How does a small protein hold on to a surface where aromatic and greasy side chains sit among charges of both signs? That is the problem posed by this site on a DUF5063 domain-containing protein from Balneolaceae, and the candidate is an 85-residue minibinder.

Target sequence: MLIPFMNIQTEINNFLDLVLERDSKLEKLSDLISALDKLAISTHQIEFEFDDKDYLDNSTFEYSEIRKKVENRFPDLGLYNIVRDVCDKVGDTQICTGDAIDDITDITLDLLNIRWRFENTSTNDALWNYELLFRTHWGRHLRNLQLYLHDLYL

Starting binder: MLYLRVIVDDGENIYEYLIPFKTEEDLKQFIKAVKRVAKHLNKDATVKLIDNIIEVENAEDLDEVFDKIIRFSNGELESFKPRKR

Co-folded model of the target and the binder:
């Protein structure tokens, strides 16, 4: 069976368009919440065969340039409290500062590089990176951001 | 069973892992994942493969996600041996 209701590349493109291209005034926060939910759901659709070829990396995307676009797009988002570790030892936690603009920027950078891989390496390589970086990088940003937006949006 | 020794030095402590893998593909996946994440999360991190030992230097924050990389690659943690620098 093929992917029945979610297309990973479509959800990546929708998120990137929302953050980088769309200048819609309407319901920016609601659109962001929806796009994040769809990205998270799409991670349950990942299937690949490991592609062990060595590919060159794309190095053309710069954090500072993307962060400026995100700040302009979502000027009302800010800093919030997060816990460093979610563990089974209740009470043994550190409180850190989350940065919603950083969260969006980090997710965006990961997705830009993954989209580049869909276009320039292989589908398997792109999907491998999508899952790996979800587990190790952009996924934590997504979940922290979702909780922040939940409290903000209520 | 294939075994890989991984040494992570975050500037304050040295962490040592002995990681078994059932297949060569799982081992290759782990090696690729460590290199990808180290480069992606910490530009100062250096990944070296010497005599079948992966050394990762200046890997601040990488040790926090290392268990996730092990599980992603179908490895299991055999030991953890933190040492002072």

All structures and binding effects here come from computation, and none is an experimental finding. Each step swaps residues in the baseline, the best design so far. Target residues are labelled as such, and all others belong to the binder.

Q: In the binder's first helix, K28 forms a salt bridge with target D52, and V37 packs against target L132 and T136. Would K28H+V37I help or hurt the predicted interaction?

A: Hurt, badly. No reliable pose emerges, so the start remains the baseline. Histidine is shorter than lysine and mostly uncharged, which may cost the salt bridge, while isoleucine may crowd the valine's space.

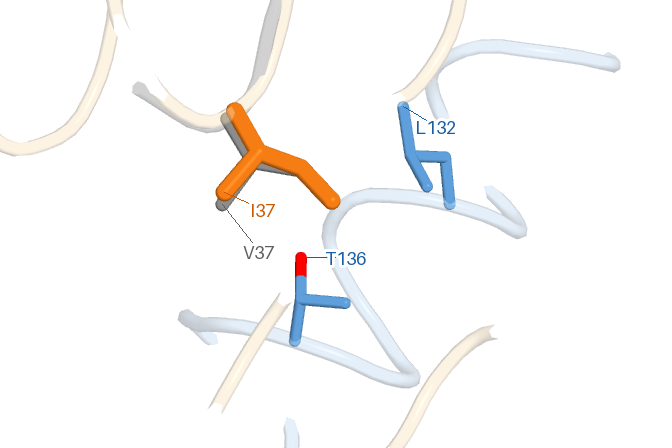
V37I beside target L132 and T136, with the old side chain gray, the new one orange and target residues blue. Here and below, any dashes link polar atoms that lie close in one sampled model; only those that persist from model to model count as bonds in the text.

Q: Q29 lies against target F50 and W128 and hydrogen-bonds to the latter. L41, later in that helix, grazes target H137. Does Q29Y+L41V represent an improvement in predicted binding?

A: No, a large regression. Y29 still meets both rings but makes no hydrogen bond, V41 has no lasting contact, and A33 loses touch with target W128. Aromatic bulk seems a poor substitute for the amide, though L41V may share the blame.

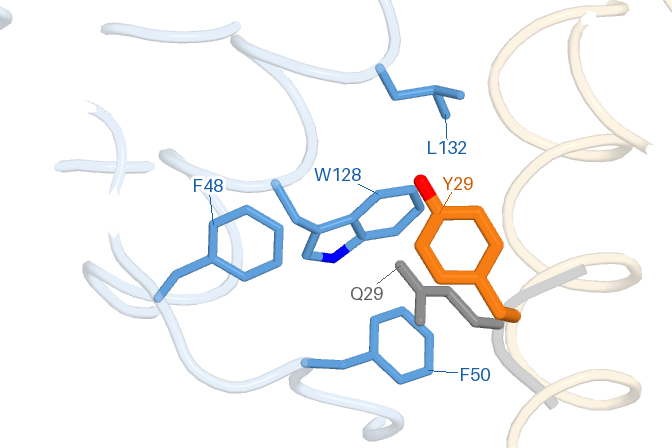
Q29Y among target F48, F50, W128 and L132.

Q: K32 rests on target F50 and W128, pairs with target D125 and hydrogen-bonds to the backbone of target D51 and K53. F72, in the second helix, packs against target W128, E131, L132 and R135. Should I expect Q29L+K32M+L41F+F72N, which also revisits Q29 and L41, to boost binding?

A: No, expect a steep decline, with no dependable pose. Methionine mimics lysine's greasy stem but lacks its charged tip, leucine cannot supply glutamine's hydrogen bond, and asparagine gives up the ring. Any of these could matter.

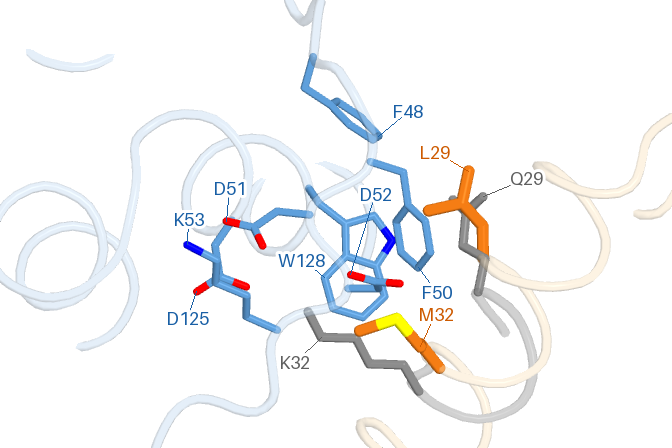
K32M and Q29L near target F50, D51, K53, D125 and W128.

Q: V37 sits on target L132 and T136, and L41 skims target H137. What happens to predicted binding if we go with V37T+L41T?

A: It gets much weaker, and the binder cannot be placed with confidence. Threonine has nearly valine's shape, so burying its hydroxyl against a leucine may be the cost. Two more β-branch-bearing polar positions could also unsettle the helix's packing.

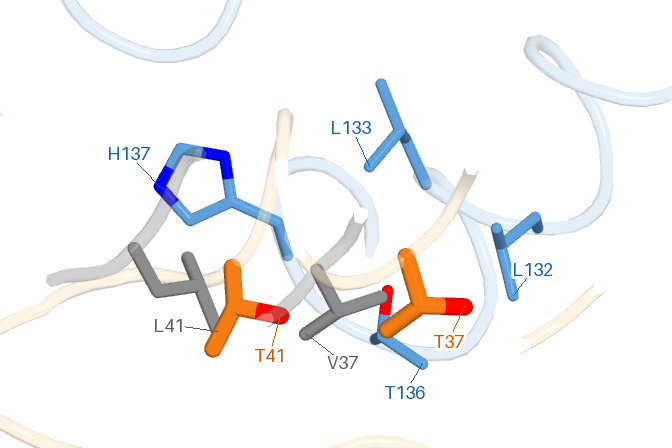
V37T and L41T, overlaid on the baseline pose, with target L132, L133, T136 and H137.

Q: In the second helix, K68 is near the like-charged target R140, and I69 brushes target T136. Both lie close to the packing residues V37 and F72 in the interface. Can V37S+K68Q+I69H+F72T out-bind the baseline in the model?

A: No, it falls far short and finds no convincing pose. Any relief from removing the charge is probably swamped by turning three hydrophobic side chains polar.

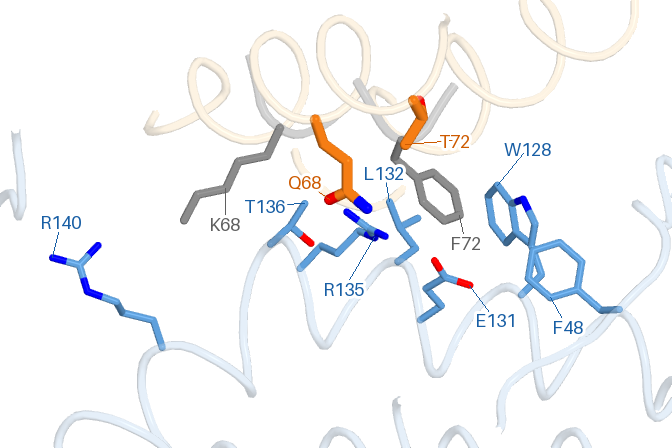
F72T and K68Q, overlaid on the baseline pose, near target W128, L132, R135 and R140.

Q: A33 tucks against target W128 and L132, and V37 and F72 share that leucine, while L41 is peripheral. Does A33S+V37I+L41W+F72L compromise predicted recognition?

A: Yes, severely, leaving no trustworthy pose. Three of the swaps stay hydrophobic, which suggests that shape matters too, although the serine's hydroxyl could also be responsible.

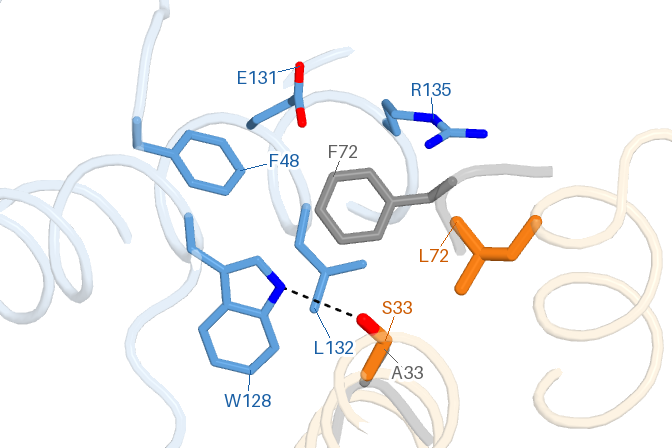
F72L and A33S beside target W128, E131, L132 and R135.

Q: V37 and F72 both contact target L132, from different helices. Would V37Y+F72D help or hurt the predicted interaction?

A: Hurt, greatly, and the pose is uncertain. Tyrosine may be too large for the valine's place, and aspartate would bring a negative charge to a greasy patch beside target E131.

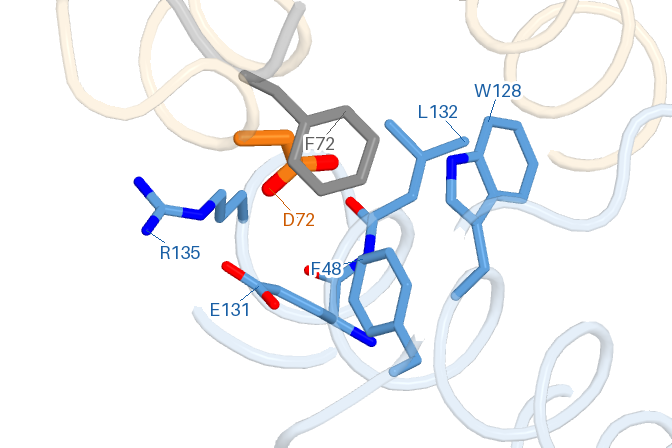
F72D, overlaid on the baseline pose, with target W128, E131, L132 and R135.

Q: R36, in the first helix, pairs with target D57, hydrogen-bonds to target N129 and packs on target L132, with target R117 close by. Q29 contacts target F50 and W128. Does Q29N+R36E represent an improvement in predicted binding?

A: Yes, an improvement, and it becomes the baseline. E36 trades the bridge to target D57 for one to target R117, keeps its other contacts and adds target W128. N29 retains the hydrogen bond and its packing on target F50. Elsewhere, K28 gains target F50 and F72 gains target F48. Turning repulsion into attraction is a plausible cause, though neither swap is tested alone.

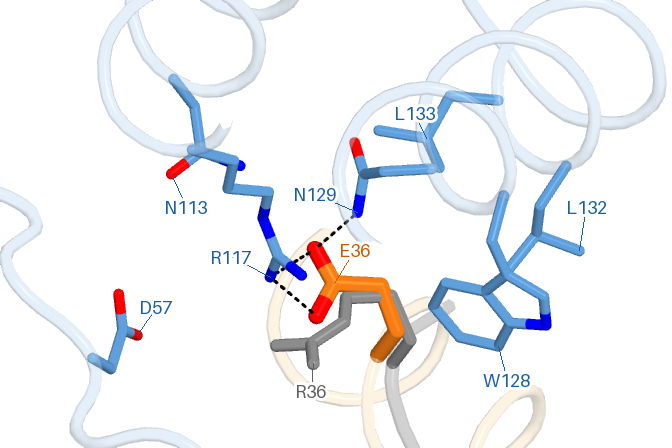
R36E among target D57, R117, W128, N129 and L132.

Q: K28 and N29 now both lie on target F50, with K28 bridging to target D52 and N29 bonding to target W128. Should I expect K28I+N29L to boost binding?

A: No, expect a sharp decline, without a settled pose. Both replacements could pack on a ring, but neither can make the polar links that probably help position the helix.

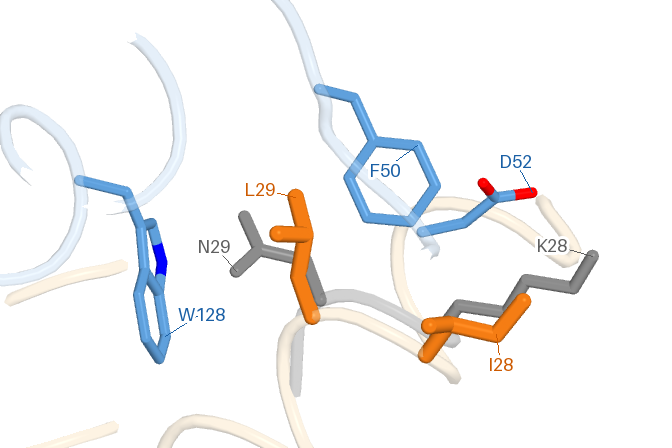
N29L and K28I near target F50, D52 and W128.

Q: E25, early in the first helix, touches target F50. A33 and V37 pack against target L132, and K68 now only grazes target R135 and T136. What happens to predicted binding if we go with E25L+A33L+V37L+K68N?

A: It weakens greatly, and no clear pose is found. Leucines at 33 and 37 may hold the helix away from the surface that the smaller residues fit.

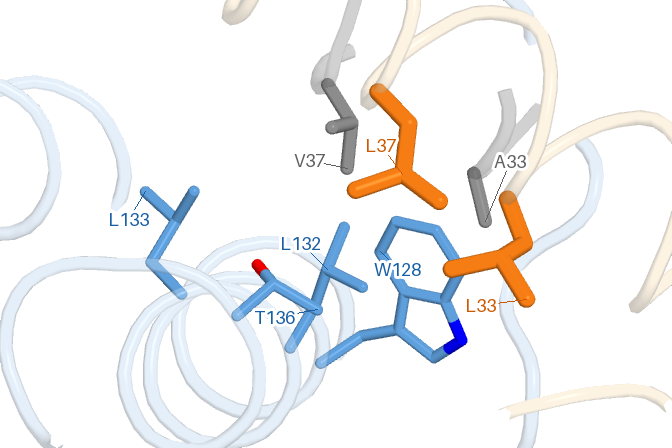
V37L and A33L facing target W128, L132, L133 and T136.

Q: K32 and F72 flank target W128, while I69 and R71 make glancing contact with target T136 and R135, respectively. Can K32L+I69Y+R71Q+F72T out-bind the baseline in the model?

A: No, it falls well short and lacks a credible pose. Losing both the lysine's polar bonds and the phenylalanine's broad face is the likeliest explanation.

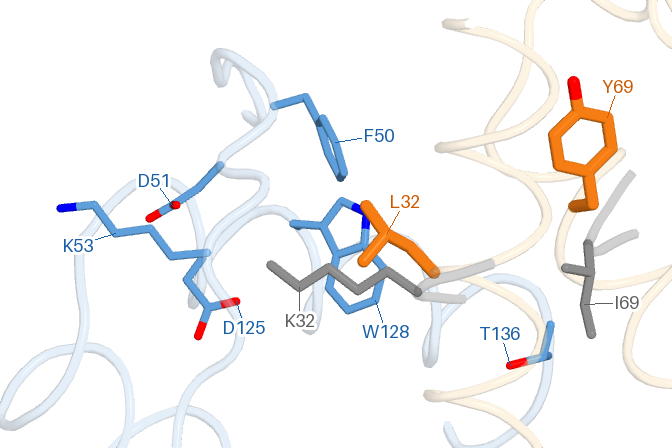
K32L and I69Y, overlaid on the baseline pose, with target F50, D125, W128 and T136.

Q: K28 links target F50 and D52, and F72 spans target F48, W128, E131, L132 and R135. Does K28Y+F72I compromise predicted recognition?

A: Yes, heavily, and the model cannot place the binder reliably. Tyrosine cannot form the salt bridge, and branched isoleucine probably covers less than a flat ring does.

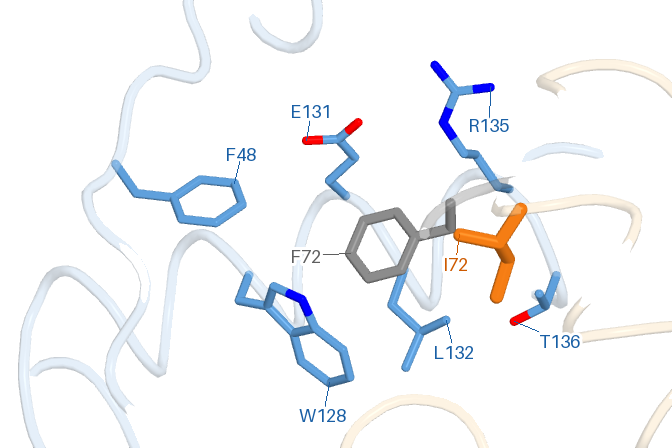
F72I beside target F48, W128, L132 and R135.

Q: N29 packs on target F50 and bonds to target W128, whereas K68 just skirts target R135 and T136. Would N29G+K68E help or hurt the predicted interaction?

A: Hurt, by a wide margin. G29 hardly reaches either ring, and E68 stays marginal, forming no salt bridge. The lost contacts and glycine's tendency to loosen a helix are likely causes.

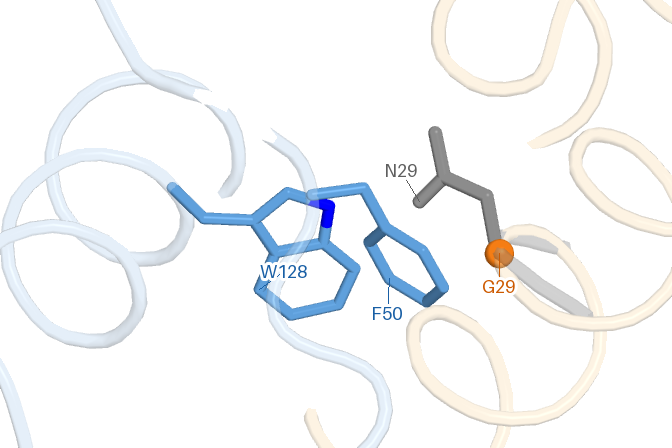
N29G next to target F50 and W128.

Q: Neither E64, in the second helix, nor E78, on a strand, keeps any contact with the target. Does E64D+E78L represent an improvement in predicted binding?

A: Yes, an improvement, and both swaps join the baseline. Neither new residue contacts the target steadily, and K39 even loses its salt bridge to target D57. The contacts do not explain this gain.

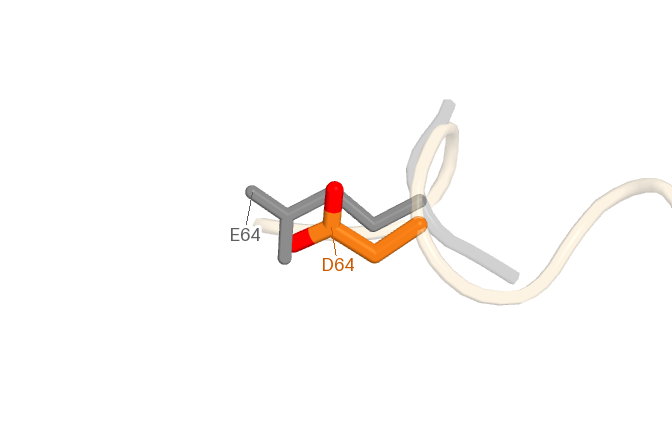
E64D, with no target residue near enough to draw.

Q: E25 rests against target F50, and E55 sits on a strand with no regular target contact. Should I expect E25K+E55K to boost binding?

A: No, expect a decline. K25 still packs on target F50, and K55 remains out of contact. The interface offers no explanation, though two charge reversals might affect the binder itself.

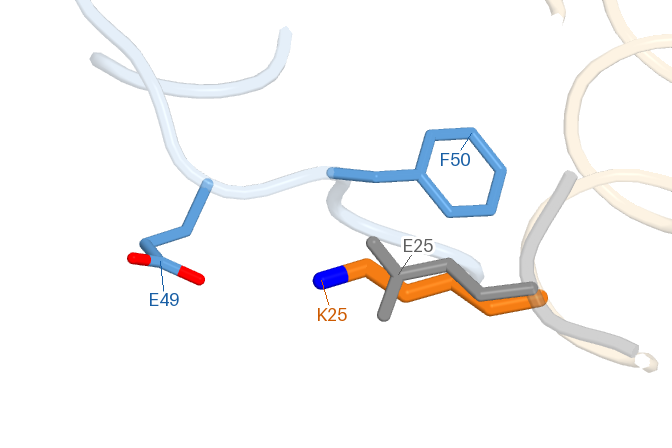
E25K near target E49 and F50.

Q: L41 scarcely meets target H137, while F72 covers the patch around target W128 and L132. What happens to predicted binding if we go with L41G+F72A?

A: It gets far weaker, with no firm pose. Alanine presumably leaves a hole where the ring was, and glycine may destabilize the first helix.

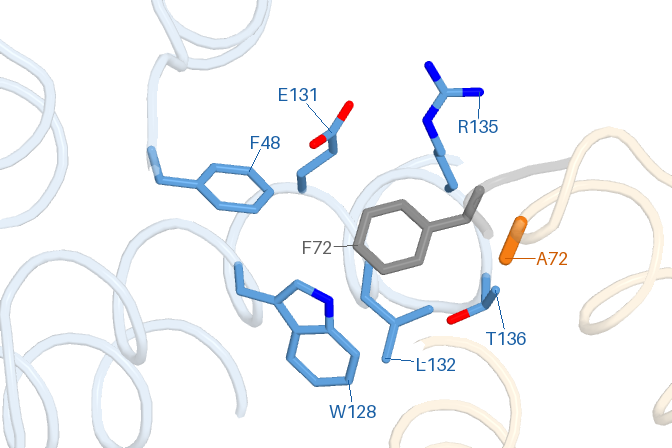
F72A facing target F48, W128, L132 and R135.

Q: H40, in the first helix, hydrogen-bonds to target D110 and H137 and packs on target L133 and H137. E25 touches target F50, while loop residue E60 and strand residue P82 have no steady contacts. Can E25K+H40V+E60P+P82K out-bind the baseline in the model?

A: Yes, it can, and all four swaps carry forward. V40 keeps the packing without the hydrogen bonds, K25 stays on target F50, and K43 gains a salt bridge to target E62. P60 and K82 remain out of contact. Valine may suit the neighbouring leucine, but no single swap can be credited, least of all E25K, which also appeared in a losing pair.

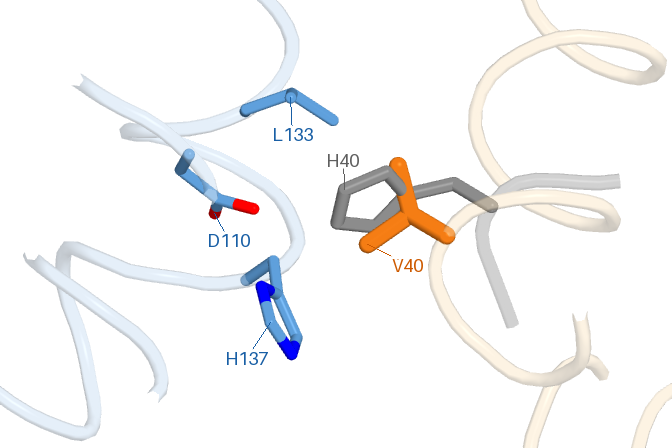
H40V beside target D110, L133 and H137.

Q: K32 packs on target F50 and W128 and binds target D125 and the backbone of target D51. R71 brushes target R135. Does K32N+R71W compromise predicted recognition?

A: Yes, drastically, so the baseline stands. No secure pose appears. Asparagine lacks lysine's reach and charge, though the bulky tryptophan may also interfere.

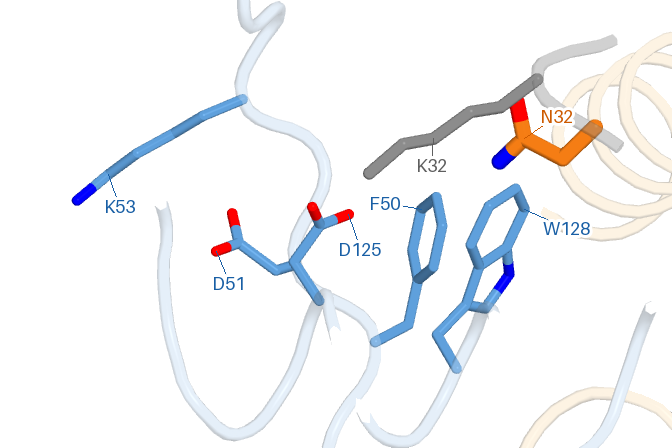
K32N, overlaid on the baseline pose, with target F50, D51, D125 and W128.

The best design carries E25K+Q29N+R36E+H40V+E60P+E64D+E78L+P82K. It has a confidently modelled interface and is predicted to bind far better than the start.

Final binder: MLYLRVIVDDGENIYEYLIPFKTEKDLKNFIKAVKEVAKVLNKDATVKLIDNIIEVENAPDLDDVFDKIIRFSNGELLSFKKRKR

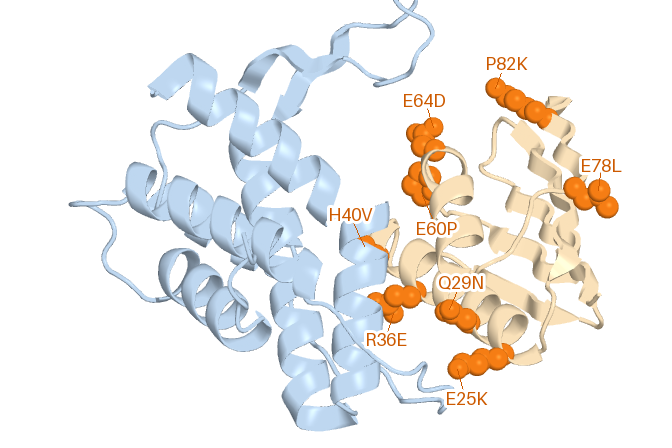
The final complex, with the target pale blue, the binder pale orange and side chains changed from the start as orange spheres.

Q: What does this target want from a binder?

A: The predictions favor a helix laid along target F50, W128 and L132, with side chains that both pack and make polar bonds. K28 pairs with target D52, K32 with target D125, and an acid at 36 with target R117, while an amide at 29 hydrogen-bonds to target W128. Compact nonpolar residues at 33, 37 and 40 cover target L132, T136 and L133. The second helix supplies the broad ring of F72, with V65 on target T136. In the final model, K25 packs on target F50, and K43 and D64 bridge to target E62 and R84.

The predictions argue against removing the charge at 28 or 32, losing the amide at 29, adding bulk or polarity at 33 and 37, or replacing F72. Because every step combines swaps, these are recurring patterns rather than isolated effects.